Side-chain changes in a minibinder against RegX3

The surface covered by the binder was largely helical, with exposed leucine, methionine and phenylalanine side chains bordered by charged and polar residues. It belonged to the bacterial sensory transduction protein RegX3, and the binder was a 65-residue design with two helices. All structures and binding outcomes described here were computed, and none was measured.

Target sequence: MILLLDERQQEELAQYLLERTTKTRTETMCFHLKHNWKQDSPLTEFQEGDLYICLEYRRVIVHEQEIALTIKEFDILLLLIMNPNRVFTYEVIMDLVWNEDYTYYSRKAINNHVCNLRKKLKTEPGDPDYIKSVTGIGYKFALP

Starting binder: QQLLIPRYDPSEMNEPLREEYSILVFRNYVFLRRPGRERSEEELRRLLEDIRRFQERYEEWRRRQ

A model of the two together, with the target as the first chain:
């Protein structure tokens, strides 16, 4: 995926893609992580079980229900799902998602966002815990 | 408007390159999502330099295959 657009052009592209995908929802939800890396497609999509993500639209769907995430919640989820089973330390998450140095308060901020993110992803009692804490280190996206 | 990171096929990379590429794609996305007034010139230069270094490592690895 190549991102060569200014801010105004990005907004126009996002609106255009949103209008096109309302009728193809089922087809888009069938993509697997590996396929998004290899496909010559304008959309970057991830599917893990009942969890679907589209990067370009910042869209998250669980069990066919669209989930509203904050910008930081989405960025954390995206970072983790793009790199399944890879542990991201608190310091790295702070650098990549916030573009800030790790400080005394950084762990609490990250934990609060992940806590809210995990709650939002659990739409049914049987839903898996996609995001795993690695105690004292950070977080990872766990494949079943 | 500059091309930040070209599209590569992750299945045609070794694991270290794939991991580096994935992070660069993420950084590229986060940078471009910011409103223009919040995009720093220094951050852009660093991202472009890291992309260039990745391309050099990828091409070197490809030559050895």
């Amino acid at each position: 995926m190549i991102l060569l657009l200014d801010e105004r052009q990005q907004e126009e592209l996002a609106q255009y893609l949103l209008e096109r995908t309302t009728k193809t929802r089922t087809e888009t939800m069938c993509f697997h992580l590996k396929h998004n890396w290899k496909q010559d497609s304008p959309l970057t999509e991830f599917q893990e079980g009942d969890l679907y993500i589209c990067l370009e639209y910042r869209r998250v769907i669980v069990h066919e229900q669209e989930i509203a995430l904050t910008i930081k919640e989405f960025d954390i989820l995206l970072l983790l799902i793009m790199n399944p089973n890879r542990v991201f330390t608190y310091e790295v998450i702070m650098d990549l998602v916030w573009n800030e140095d790790y400080t005394y308060y950084s762990r609490k901020a990250i934990n609060n966002h992940v806590c809210n993110l995990r709650k939002k992803l659990k739409t049914e009692p049987g839903d898996p815990d996609y995001i795993k804490s690695v105690t004292g280190i950070g977080y990872k996206f766990a494949l079943p | 408007q500059q091309l930040l990171i070209p599209r590569y096929d992750p299945s045609e990379m070794n694991e270290p390159l794939r991991e580096e590429y994935s992070i660069l794609v993420f950084r590229n996305y986060v940078f471009l999502r910011r409103p223009g007034r919040e995009r720093s010139e220094e951050e852009l230069r660093r991202l472009l330099e890291d992309i260039r270094r990745f391309q050099e490592r990828y091409e070197e690895w490809r030559r050895r295959q």

At the outset, the binder's first helix placed F26 among target D75, L78, L79, M82, L96 and V97, while binder R33 formed a salt bridge with target D75. Each variant was made from, and compared with, the best design so far, called the template.

The first variant, S22W, ranked better. This first-helix serine had hydrogen-bonded to target N83, whereas tryptophan lay against target T44, F46 and M82, probably covering nonpolar surface beyond serine's reach. The binder shifted, and its E19 gained a salt bridge to target R86 and its Y29 a hydrogen bond to target D75. S22W was carried forward.

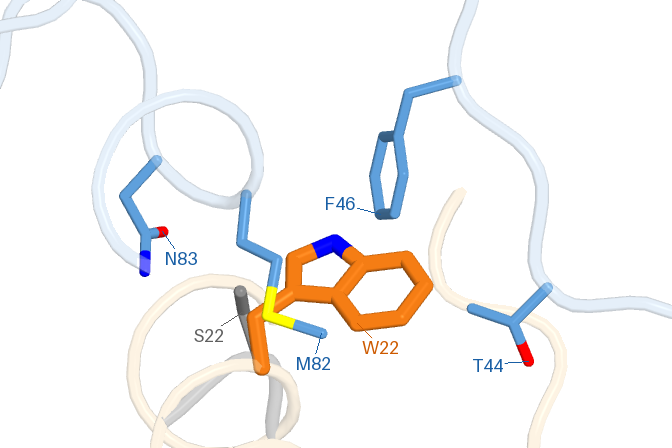
S22W near target T44, F46, M82 and N83, with the old side chain overlaid in gray, the new one orange and target residues blue. Here and below, any dashes link polar atoms that lie close in one sampled model; the description keeps to bonds found in a majority of the models.

Combining R7N with W22L gave a much poorer predicted binder. Loop residue R7 had hydrogen-bonded to target T44 and the P42 backbone and paired with target E56; asparagine kept none of these interactions. Leucine only grazed target M82 and N83, and the pose moved. Both shorter side chains gave up contacts, so either could have caused the decline.

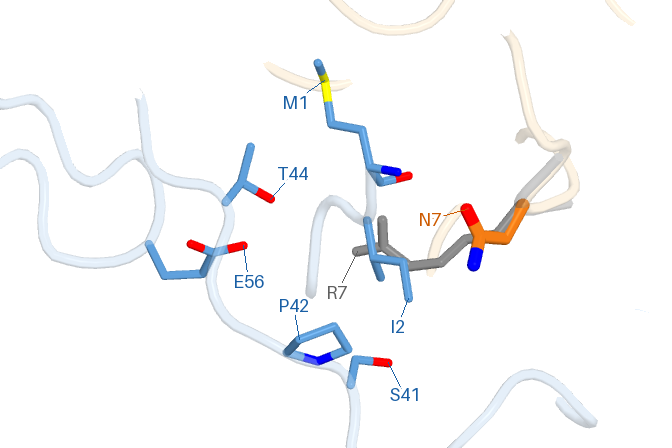
R7N with target P42, T44 and E56.

Q2L with S40D left the ranking essentially unchanged. Binder position 2 lost a marginal contact with target I2, while D40 made a backbone hydrogen bond to target Y16. Neither loop change was kept.

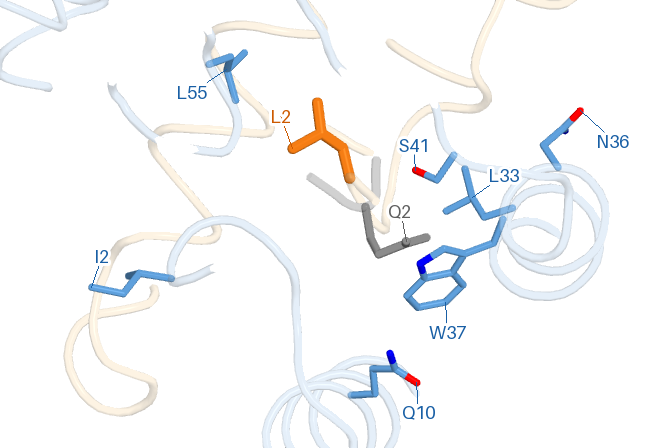
Q2L with target I2, N36 and W37.

F26Y was disfavored by the calculation. Tyrosine retained most of the ring's neighbors and added a hydrogen bond to the backbone of target D75, but lost contact with target V97 as the binder shifted. The new bond may not have repaid the cost of fitting a hydroxyl into a mostly nonpolar site.

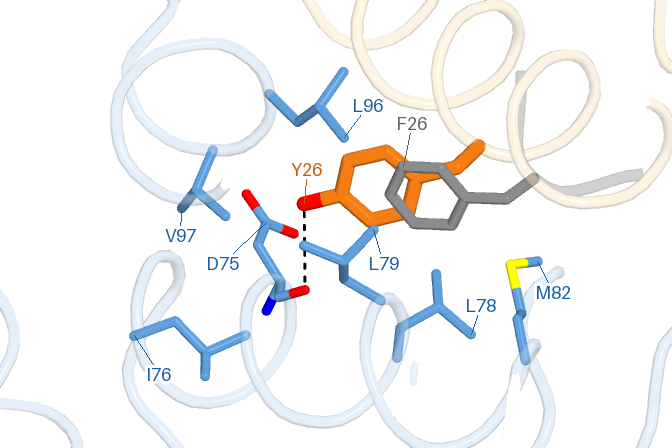
F26Y among target D75, L78, L79, M82, L96 and V97.

For I23N with F31Y, both in the first helix, the predicted effect was negative. Isoleucine had rested against target F88, whereas asparagine found no stable partner, and position 31 had none before or after. Loss of nonpolar character at position 23 was a plausible cause, although the two changes were not separated.

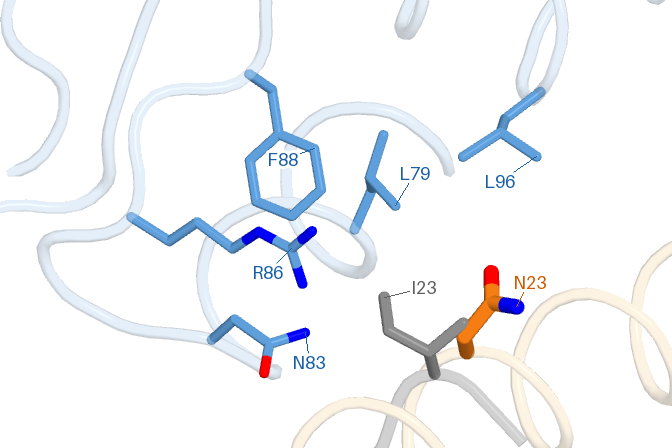
I23N near target R86, F88 and L96.

V30E ranked far worse. Valine in the first helix had lightly brushed target D75 and L96, and glutamate made only glancing contact with target L96 and V97. A carboxylate was probably poorly suited to a position so near both nonpolar side chains and another acid.

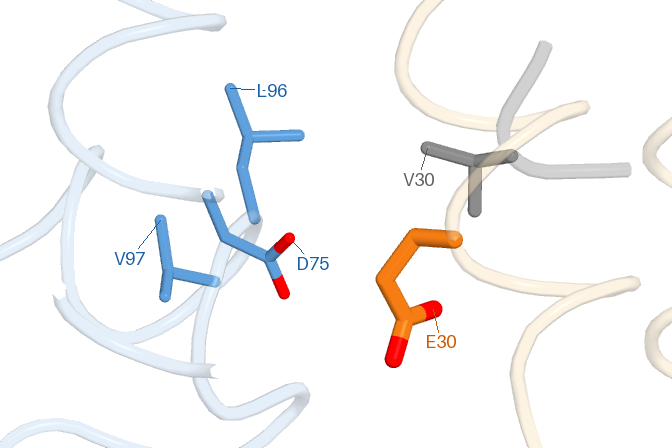
V30E beside target D75, L96 and V97.

The variant carrying L3F and E12L was predicted to bind more tightly. Leucine at loop position 3 had scarcely reached target L33, while phenylalanine settled against target L55 in a shifted pose. Position 12 had no lasting target contact in either form. The new aromatic packing offered the more direct explanation, but an indirect effect of E12L could not be excluded. Both changes entered the template.

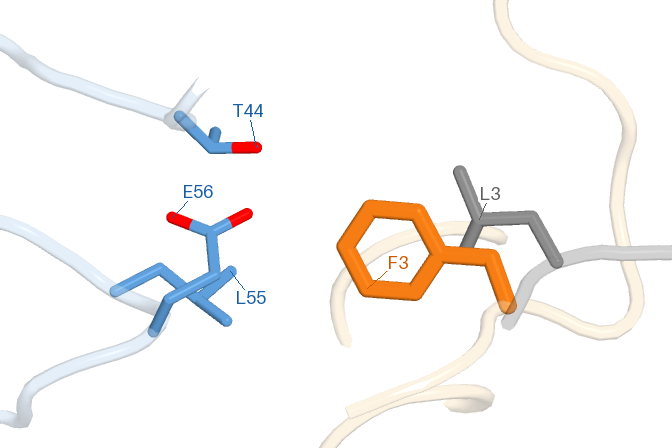
L3F with target T44, L55 and E56.

F26K with E49M was strongly disfavored by the calculation. No reliable pose emerged, so the new contacts were unknown. F26 had occupied the nonpolar patch around target L78, L79 and M82, whereas E49 in the second helix had no steady partner. Exchanging an aromatic ring for a charge in that patch was the likelier cause.

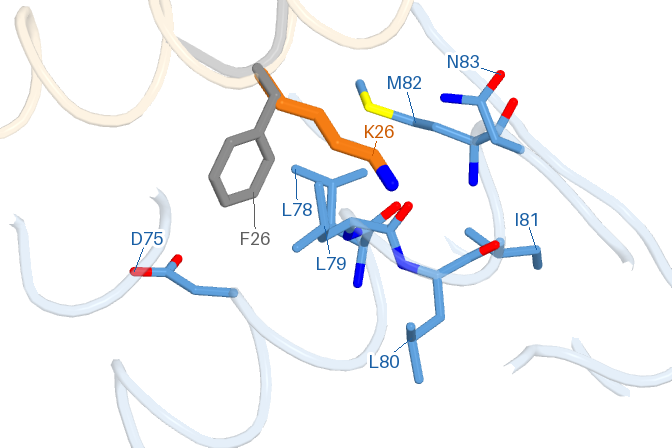
F26K overlaid on the template pose, with target D75, L78, L79 and M82.

Pairing Q2L with R33A had a large negative predicted effect, and the binder could not be placed with confidence. Alanine could not supply the salt bridge to target D75 or the packing against target R58 that R33 had provided. The earlier tolerance of Q2L cast suspicion on R33A, but in this template Q2 lay against target L4, N36 and W37, so its replacement might also have mattered.

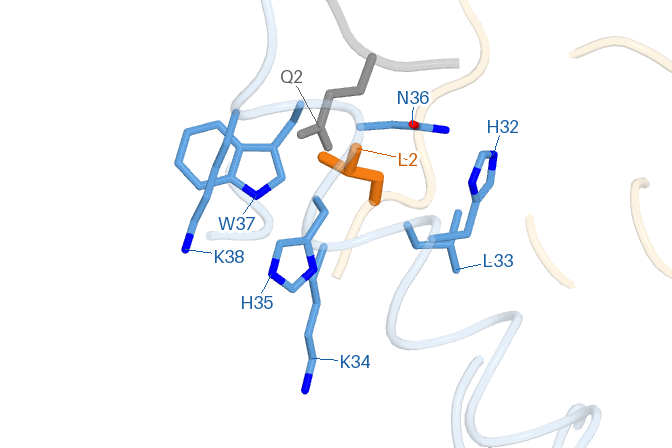
Q2L overlaid on the template pose, near target L33, N36 and W37.

I23L with E49Q ranked about level with the template and was not retained. Leucine preserved the contact with target F88, consistent with one aliphatic residue substituting for another, and position 49 remained without a partner. Binder R7 lost its salt bridge to target E56 at no evident cost.

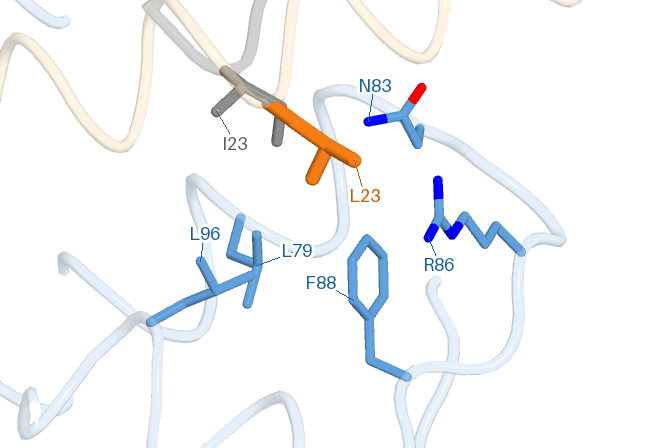
I23L near target R86, F88 and L96.

The calculation was indifferent to E41P, and the template stood. Glutamate had made no stable target contact, and proline only skimmed target E12. Proline often disrupts helices, but its location at the start of the second helix may have made it tolerable.

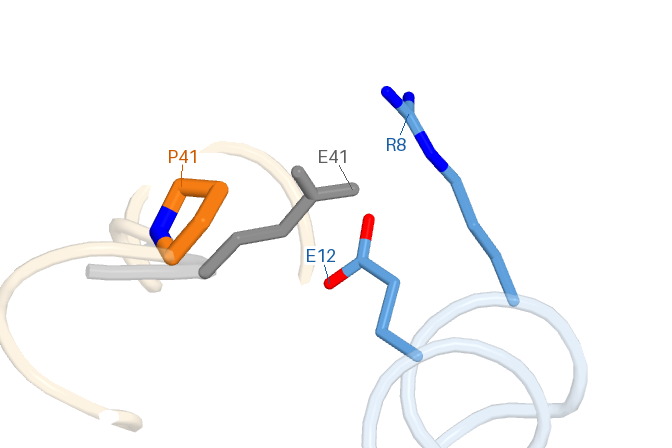
E41P with target R8 and E12.

Q1M had no appreciable predicted effect. The terminal glutamine had grazed target L4, and methionine lay against target L55. A contact made by a presumably mobile chain end may have been worth little, and the change was set aside.

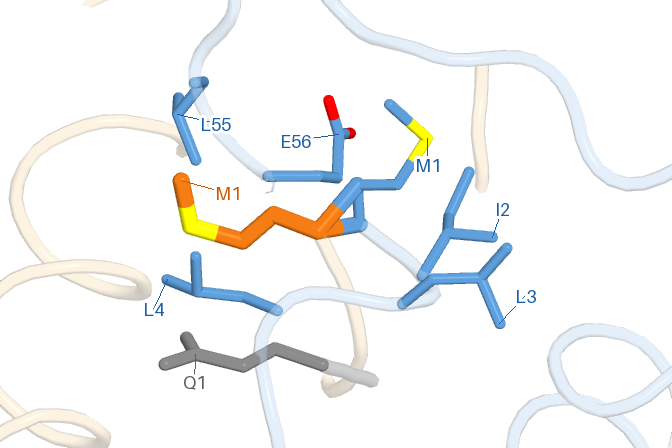
Q1M with the old binder overlaid on the new pose, near target L4, L55 and E56.

N28D was favored by the calculation and joined the template. Neither residue at this first-helix position made steady contact with the target, so local contacts did not explain the gain. Elsewhere, binder E41 formed a salt bridge with target R20, binder Y29 packed against target D75, and binder R7 hydrogen-bonded to the backbone of target L43. The contacts of binder R7 with target E56 and binder I23 with target F88 were lost. The change may have acted through the binder's own conformation or charge.

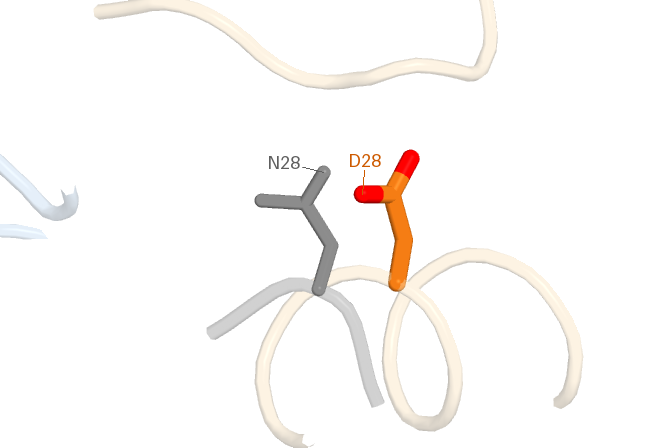
N28D on the binder, with no target residue near enough to be drawn.

With R7I and I23T, the binder was predicted to bind much more weakly. Isoleucine at position 7 rested on target P42 but could not reproduce arginine's hydrogen bonds to target L43 and T44. Position 23 touched the target only lightly before and after. The pose moved, and binder E19 lost its contacts with target N83 and R86. Together with the R7N variant, this suggested a need for arginine's reach and hydrogen bonding, though neither variant changed R7 alone.

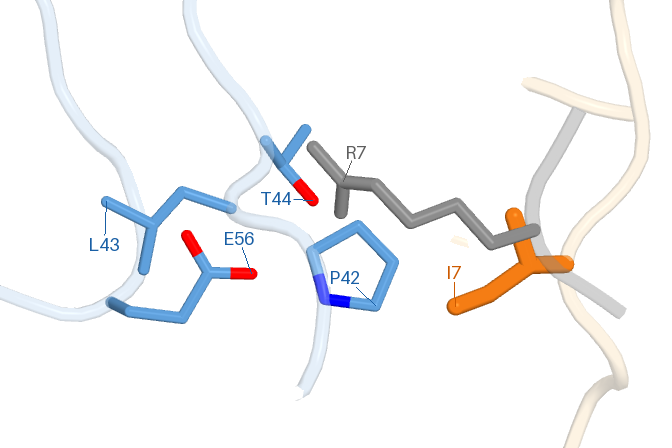
R7I beside target P42, L43, T44 and E56.

E43W produced a far poorer predicted binder, for which no dependable pose was found. This second-helix glutamate had made only slight contact with target N99, too little to explain the result. The bulky ring may have disturbed the binder's fold or its approach to the target.

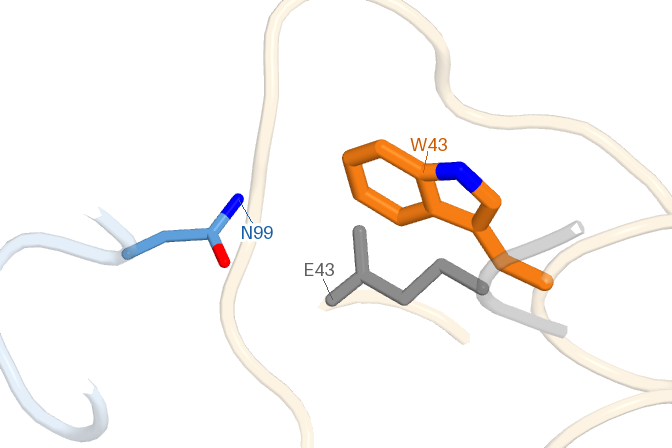
E43W overlaid on the template pose, with target N99.

L32I ranked much worse and left the binder's placement uncertain. Leucine had merely brushed target L4 and L5, so the contacts offered little explanation. Isoleucine branches closer to the backbone and may have fitted the first helix less well.

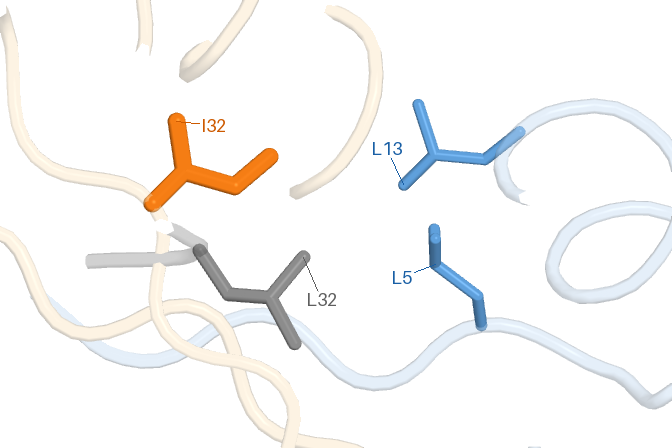
L32I with target L5 and L13.

The best design overall was the template carrying L3F, E12L, S22W and N28D, which ranked far better than the starting binder and had a confidently predicted interface.

Final binder: QQFLIPRYDPSLMNEPLREEYWILVFRDYVFLRRPGRERSEEELRRLLEDIRRFQERYEEWRRRQ

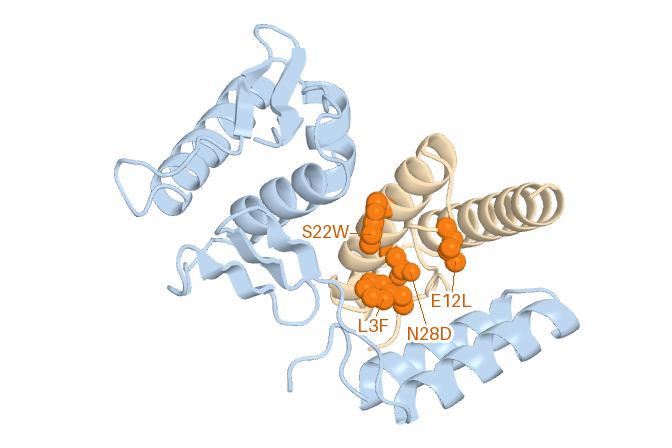
The whole final complex, with the target pale blue, the binder pale orange and side chains that differ from the start shown as orange spheres.

Taken together, the predictions favored a binder whose first helix presented large aromatic side chains to the target's nonpolar surface: W22 against target T44, F46 and M82, F26 among target L78, L79, M82, L96 and V97, and Y29 against target L55, F74 and L78. Polar contacts surrounded this center, with binder R7 hydrogen-bonding to target L43 and T44, and binder E19, R33 and E41 pairing with target R86, D75 and R20, respectively. Binder L44 and L48 covered target L17, although neither was varied. Aspartate was preferred at binder position 28, as was phenylalanine at position 3 in combination with leucine at position 12.

The predictions argued against a hydroxyl on the ring at binder position 26, glutamate at 30, isoleucine at 32 and tryptophan at 43, even though the last three positions had little contact with the target. Less directly, the paired changes counted against a charge at binder position 26, a smaller residue at 22, a polar residue at 23 and the loss of arginine at 7 or 33.